The binder covers a surface of Pseudomonas acyl-homoserine-lactone synthase made up of the N-terminal strand, a neighbouring helix and a stretch near the C-terminus. All structures here are modelled, and every effect on binding is a computed judgement, not a measurement.

Target sequence: MHCFEYTCFTEMDQAARESLGRFRHAVFIQRLGWEVAGTQRDQGLEFDQFDGAHTHYVIARDPDGAIVGCTRLLPTTQPYLLGEVFPHLCEQAPASNPATWEISRYAATSTDPQLGIALFKATIRLARAMGASDVVAVTNCALERYFKQHGVTFSRLGTPVSQEHQRLVSLKFPADQFSTFPHSLLARAAAWPARPQYLVPAC

Starting design, a 76-residue minibinder: MGLIRLEVAGDVDEKVLDMMHELALAVALYFMNNIKEPKDGHYELKVYIDDELYFELDVYINSKGEVTVIIVPKRR

The predicted pose of the binder on its target:
Amino acid sequence: MHCFEYTCFTEMDQAARESLGRFRHAVFIQRLGWEVAGTQRDQGLEFDQFDGAHTHYVIARDPDGAIVGCTRLLPTTQPYLLGEVFPHLCEQAPASNPATWEISRYAATSTDPQLGIALFKATIRLARAMGASDVVAVTNCALERYFKQHGVTFSRLGTPVSQEHQRLVSLKFPADQFSTFPHSLLARAAAWPARPQYLVPAC
Amino acid sequence: MGLIRLEVAGDVDEKVLDMMHELALAVALYFMNNIKEPKDGHYELKVYIDDELYFELDVYINSKGEVTVIIVPKRR
Repeated sequence: MHCFEYTCFTEMDQAARESLGRFRHAVFIQRLGWEVAGTQRDQGLEFDQFDGAHTHYVIARDPDGAIVGCTRLLPTTQPYLLGEVFPHLCEQAPASNPATWEISRYAATSTDPQLGIALFKATIRLARAMGASDVVAVTNCALERYFKQHGVTFSRLGTPVSQEHQRLVSLKFPADQFSTFPHSLLARAAAWPARPQYLVPAC
Repeated sequence: MGLIRLEVAGDVDEKVLDMMHELALAVALYFMNNIKEPKDGHYELKVYIDDELYFELDVYINSKGEVTVIIVPKRR
């Protein structure tokens, strides 16, 4: 899988939002049987109160343009899932600062075994680009094992809790763990000077 | 943040691809953050390692400010 889209709720038109919502409904409601509160369930769309003005997404597409993976990224300076719905998974008060972001609604349905970890890395890199030092998540122990098996660095924010047929756990991921370039180099690339110093223009 | 699309033209080793996605995202954010009045445009950035051309980043920008970066491997 070789196409990642980085966008936000406010940049998506109705068709794009519906496409994402149907994908999430197919994965989280139909396939996984989640009983989470959300809007528009009767319309075959899976969204919740955190899908709005401050919400970012990473969407993976196959060559035909079909969605095959997604993630959601939220700033902790606004209401977010762990902070509002699952604070009991944290031993200390959930973070609320510009350097902590939350990942949720993580899914990959491609037969490519590398898509899931690639999508996760892409989302952590986006969070770092948005200023994150840490990324937090609510997940289950099965996904925690998946991250450990892939060499992902994280710590628990509390002990797991059995809830609604799952063992839920909150995790914290250092946002710089997938950086292969010095941060100063990436900052210079992302903040090109007002007088351009291009390597090569087209043609 | 507007729409950013990262694509890969052809096959590439997974380790190289991982590094290229990091750089491509940084480049896409540069264009998005530094263009006040977007126009249709195309830019080509050549990436060398030890004086060998390893890949290009082909950057496309449209009048809506949407940025597409195509990772073009040049050799293994």

Each variant carries substitutions in the binder and is compared with the template, the best design so far. The template changes only where stated.

Does Leu3Gln + Arg5His + Tyr43Leu favour or disfavour binding?

Result: It strongly disfavours predicted binding. Gln3 gains hydrogen bonds to target Thr7 and Glu11, but His5 loses arginine's salt bridge to target Glu5, and the binder's Met1 loses its packing as the pose shifts. Position 43 makes no steady contact. The lost interactions may outweigh the new ones.

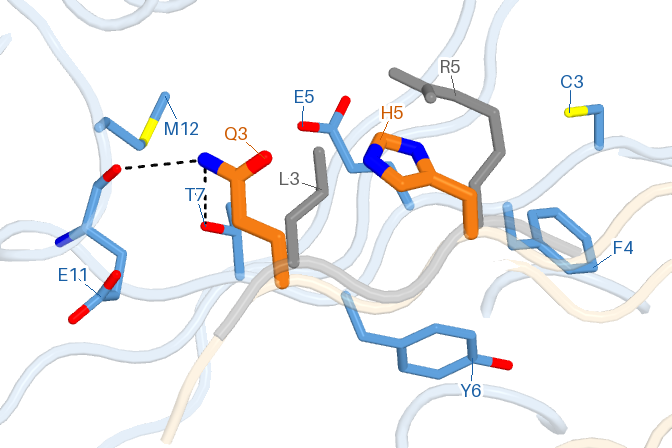
Leu3Gln and Arg5His near target Glu5, Thr7 and Glu11, with old side chains gray, new ones orange and target residues blue. Dashes in these pictures mark polar contacts in a single prediction; the text goes by what most predictions agree on, which may be fewer bonds.

What does Leu3Phe + Asp18Gln do to the strength of the complex?

Result: Nothing notable is predicted. Phe3 keeps leucine's contact with target Glu5 and adds Thr7. In the binder's helix, Gln18 trades salt bridges with target Lys121 and Arg125 for a hydrogen bond and packing with Arg125. Both changes may be tolerated, or they may cancel.

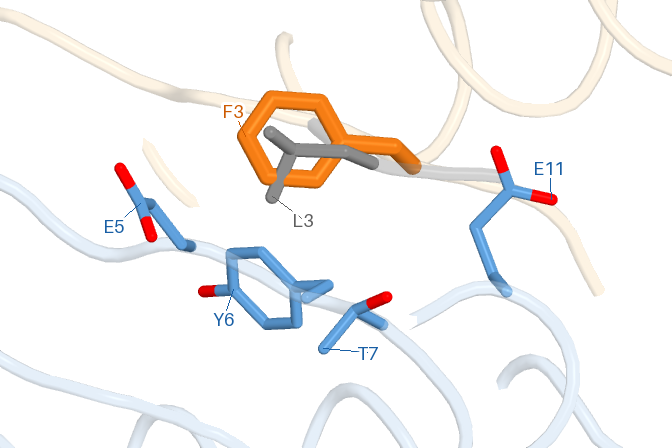
Leu3Phe beside target Glu5, Tyr6, Thr7 and Glu11.

Would you keep the Leu6Val variant or drop it?

Result: Keep it; predicted binding improves, and it becomes the template. Like leucine, Val6 pairs its backbone with target Phe4 and rests against Tyr6. The pose shifts and some helix contacts disappear, so contacts do not explain the gain. Valine's preference for strands may help.

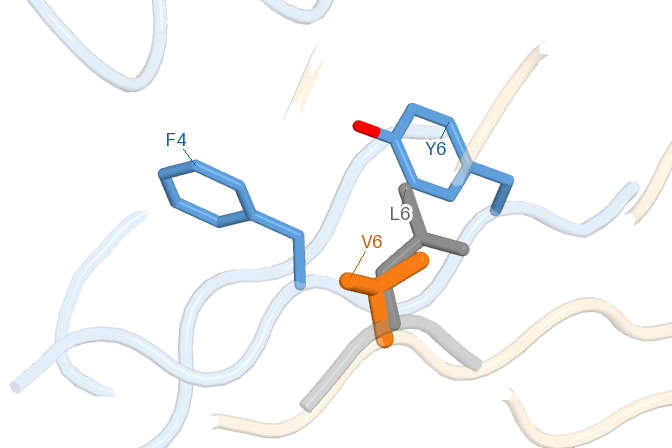
Leu6Val beside target Phe4 and Tyr6.

Would Ala26Met + Phe31Gly + Asn34Leu outcompete the template for the target?

Result: No, it is predicted to lose badly. Gly31 gives up phenylalanine's packing against target Leu199, while Met26 finds no steady partner and Leu34 only grazes target Ala194. Replacing a ring with helix-destabilising glycine is a plausible cause, though it is not tested alone.

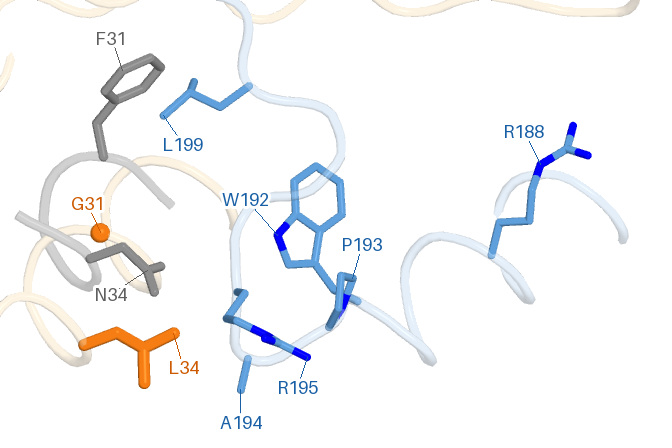
Asn34Leu and Phe31Gly near target Trp192, Ala194 and Leu199.

Is Leu17Phe + Leu23Phe favourable or unfavourable for binding?

Result: Unfavourable, in the prediction. Phe17 adds target Phe4 to leucine's contact with target Met1, and Phe23 still meets target Phe181. The binder's His21 even gains a hydrogen bond to target Tyr6. These contacts do not explain the decline; the bulkier rings may seat the helix less well.

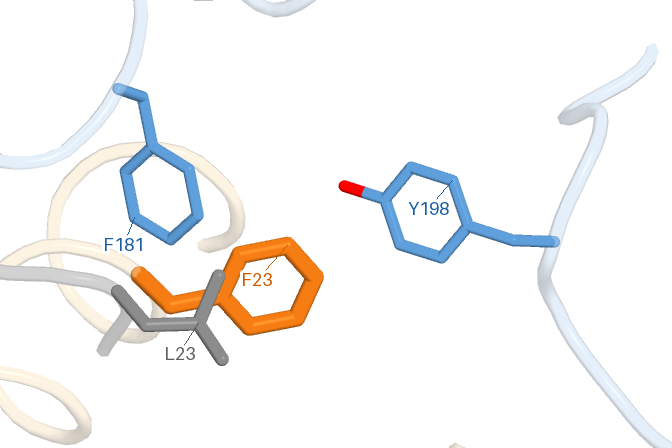
Leu23Phe near target Phe181 and Tyr198.

How does Leu3Phe + Glu22Val affect the strength of the complex?

Result: It greatly weakens the modelled complex, leaving no reliable placement for the binder. In the template, Glu22 lies against target Arg125 and the Ser179 to Phe181 loop, hydrogen bonding to Thr180. Valine's side chain cannot make such bonds, and the earlier tolerance of Leu3Phe makes it the likelier cause.

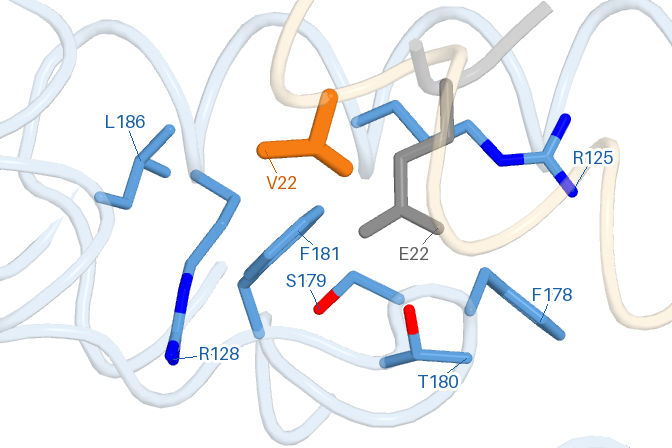
Glu22Val near target Arg125, Ser179, Thr180 and Phe181.

Would you keep or drop Glu7Phe + Tyr30Phe + Lys64Asn?

Result: Either way; predicted binding hardly shifts, so the template stays. Phe7 touches target Cys3 as glutamate does. The ring at position 30 moves from target Leu199 to Ala190 and Pro193, apparently an even trade between nonpolar partners. Position 64 has no steady target contact.

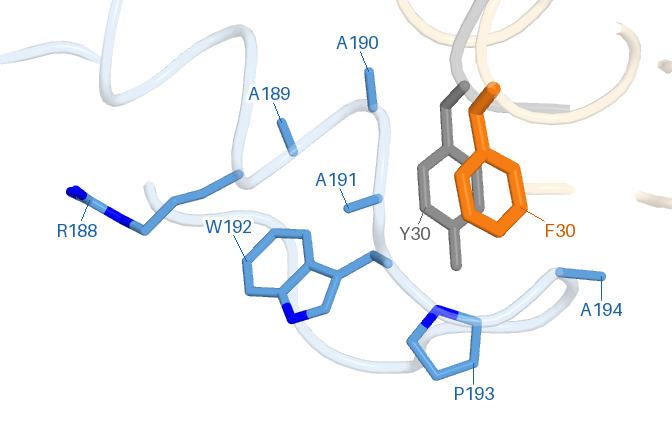
Tyr30Phe near target Ala189, Ala190 and Pro193.

Would Glu22Phe + Tyr30Ile beat the template to the target?

Result: No, it is expected to lose by a wide margin, and no dependable pose emerges. Tyr30's contact with target Leu199 may matter. However, this is another hydrophobic replacement for Glu22, again suggesting that the site beside target Thr180 needs a hydrogen-bonding side chain.

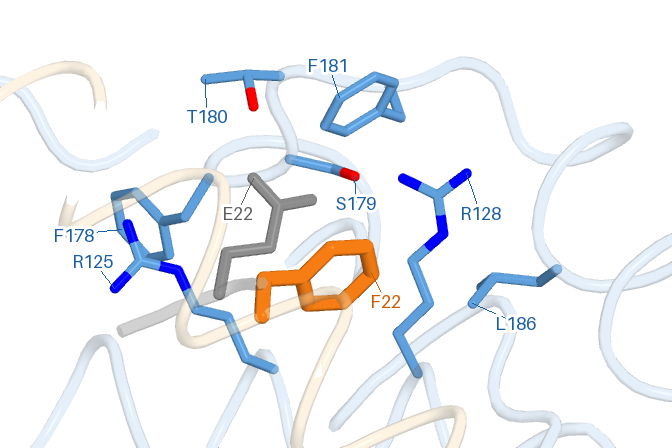
Glu22Phe near target Arg125, Thr180 and Phe181.

Does Gly10Glu help or hinder binding?

Result: It hinders predicted binding. Both residues merely brush target Met1, so contacts offer no explanation. The pose shifts, perhaps because this binder loop accommodates a long, charged side chain poorly.

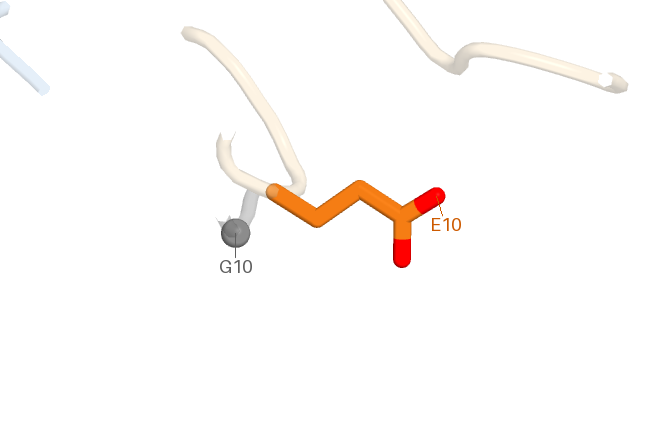
Gly10Glu, with no target residue close enough to be drawn.

What does Gly2Lys + Glu7Lys do to the complex?

Result: It strengthens the modelled complex and becomes the template. The pose shifts, yet position 2 still only skims target Tyr6, Thr7 and Glu11, and position 7 still meets target Cys3. Added positive charge may suit a target edge bearing Glu5 and Glu11, but neither lysine can be credited alone.

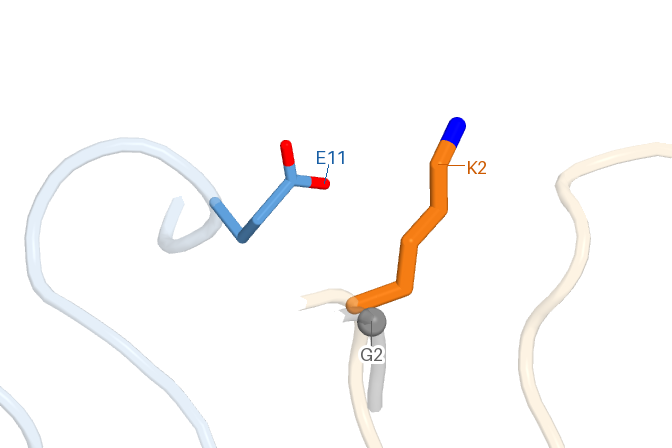
Gly2Lys near target Glu11.

Is the Phe31Tyr variant one to keep or to drop?

Result: Either way; predicted binding is about the same, and the template stands. Phe31, at the far end of the helix, lies against target Trp192 in this template, whereas Tyr31 only grazes Pro193. The ring's exact partner seems to matter little.

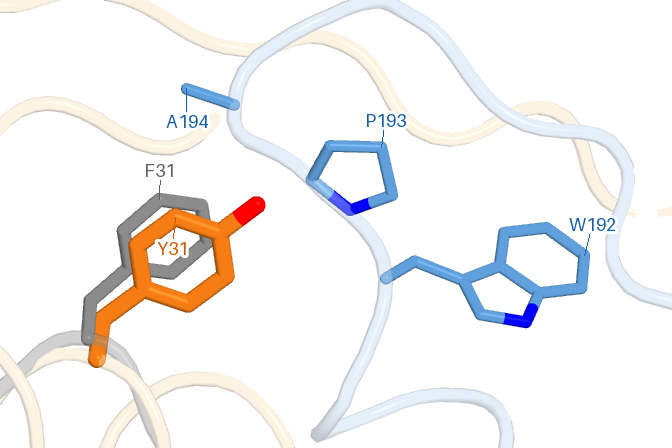
Phe31Tyr near target Trp192, Pro193 and Ala194.

Would Ile4Phe + Val12Phe + Ala26Phe outcompete the template?

Result: No, it is predicted to fall far behind. Phe4 retains isoleucine's backbone pairing and packing with target Tyr6. Phe12 and Phe26 lose faint contacts with target Met1 and Leu186, respectively. Such small losses hardly explain the drop; the added bulk may strain the binder's fold.

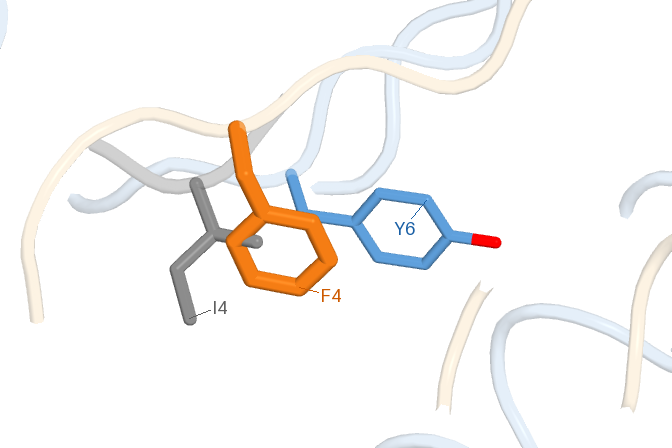
Ile4Phe beside target Tyr6.

Does Gly10Ala + Glu22Ser + Tyr30Phe favour or disfavour binding?

Result: It favours predicted binding and becomes the template. Ala10 settles against target Met1 and His2, while Phe30 moves from target Ala190 and Pro193 to Ala189. Ser22 touches less of the target than glutamate but keeps the Arg125 contact and the hydrogen bond to Thr180's backbone, suggesting that this bond matters more than charge.

As the pose shifts, the binder's Val8 pairs its backbone with target His2, and its Glu14 forms a salt bridge with target Lys121. No substitution's share is isolated.

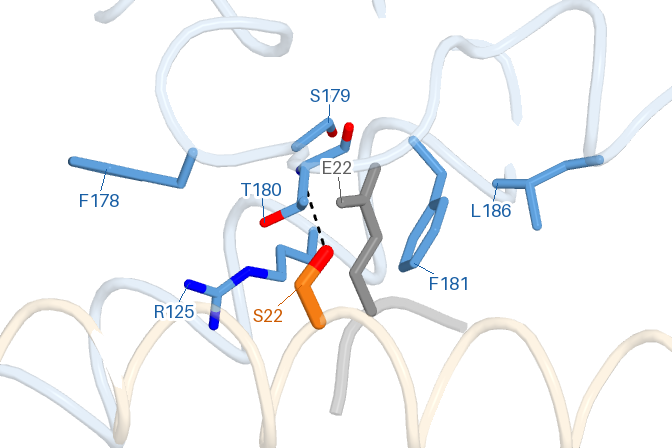
Glu22Ser near target Arg125, Thr180 and Phe181.

What does Val8His + Phe31Leu do to the strength of the complex?

Result: It weakens the modelled complex. His8 touches target Met1 but loses valine's backbone pairing with His2, and the binder's Ala10 and Leu17 also leave that histidine. Leu31 loses the ring's contact with target Leu199. Loosening at either end of the interface could be responsible.

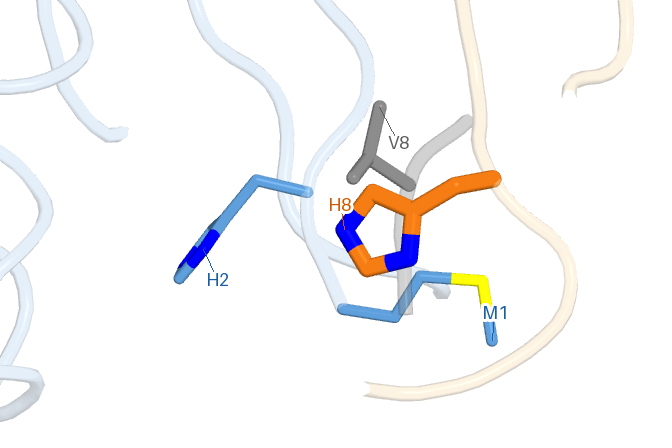
Val8His beside target Met1 and His2.

Would you keep Leu17Pro + Asp18Ala + Glu44Ile or drop it?

Result: Drop it; predicted binding suffers severely, with no trustworthy pose. In the template, Leu17 packs against target His2 and Gln114, Asp18 forms a salt bridge with target Lys121, and Glu44 has no steady target contact. Proline probably disrupts the helix, and alanine cannot supply the charge pair.

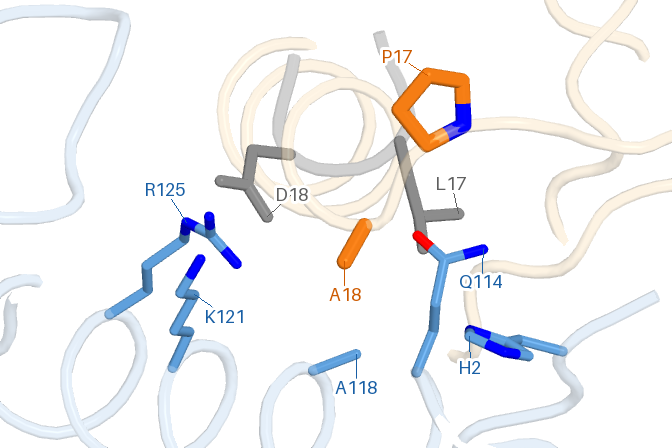
Asp18Ala and Leu17Pro laid onto the template's pose, near target His2, Gln114, Lys121 and Arg125.

Would Asp18Glu outcompete the template?

Result: Plausibly not; they are evenly matched in the prediction. Aspartate forms a salt bridge with target Lys121, and the longer glutamate forms them with both Lys121 and Arg125. Either acid appears to suit this basic patch.

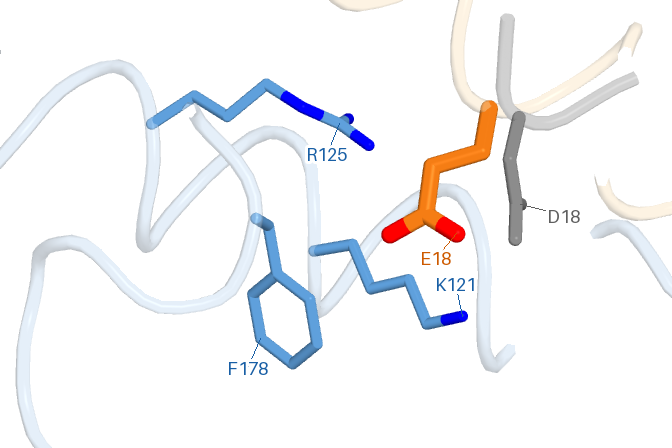
Asp18Glu near target Lys121, Arg125 and Phe178.

Is His21Trp favourable or unfavourable for binding?

Result: Unfavourable, as modelled. Trp21 still packs against target His2 and Phe4 but loses histidine's hydrogen bond to His2. The pose shifts, and the binder's Ala10 leaves target Met1 and His2. The smaller, more polar ring seems to fit better.

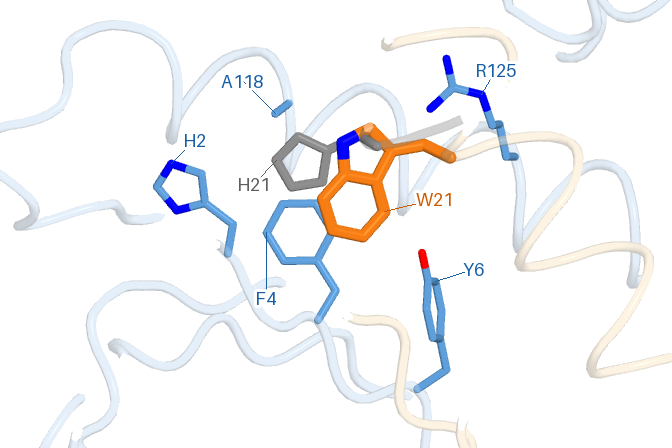
His21Trp near target His2, Phe4 and Tyr6.

The best design overall carries Gly2Lys + Leu6Val + Glu7Lys + Gly10Ala + Glu22Ser + Tyr30Phe. It is predicted to bind far better than the starting design, through a confidently modelled interface.

Final design: MKLIRVKVAADVDEKVLDMMHSLALAVALFFMNNIKEPKDGHYELKVYIDDELYFELDVYINSKGEVTVIIVPKRR

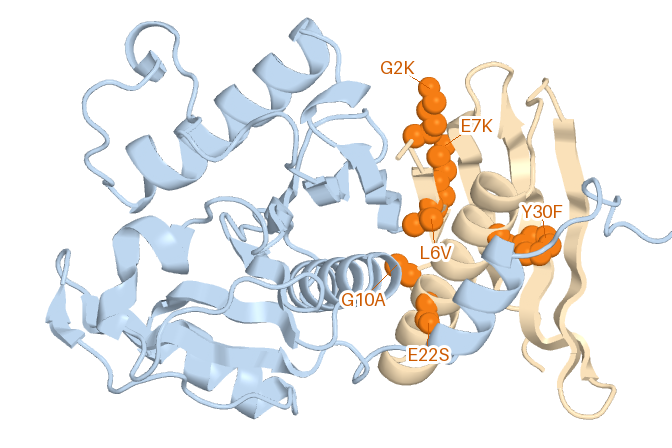
The final complex, with the target pale blue, the binder pale orange and side chains that differ from the start as orange spheres.

What does this target want from a binder?

The predictions favour a strand of beta-branched residues, Ile4, Val6 and Val8, paired with target Tyr6, Phe4 and His2, respectively. They favour positive charge along that strand: in the final model, Arg5 forms a salt bridge with target Glu5, and Lys2 with target Glu11. Binder position 10 does best with a small residue.

On the binder's helix, they favour acids at 14 and 18 facing the target's Lys121 and Arg125 patch, although glutamine seems tolerated at 18. They also favour histidine at 21, a hydrogen-bonding side chain at 22 for the backbone of target Thr180, leucines at 17 and 23, and aromatic rings at 30 and 31.

The changes to avoid, on these predictions, are hydrophobic residues at 22, glutamate at 10, tryptophan at 21, proline or glycine within the helix, and several bulky additions at once. Apart from positions 10 and 21, those warnings rest on combined substitutions and are less certain.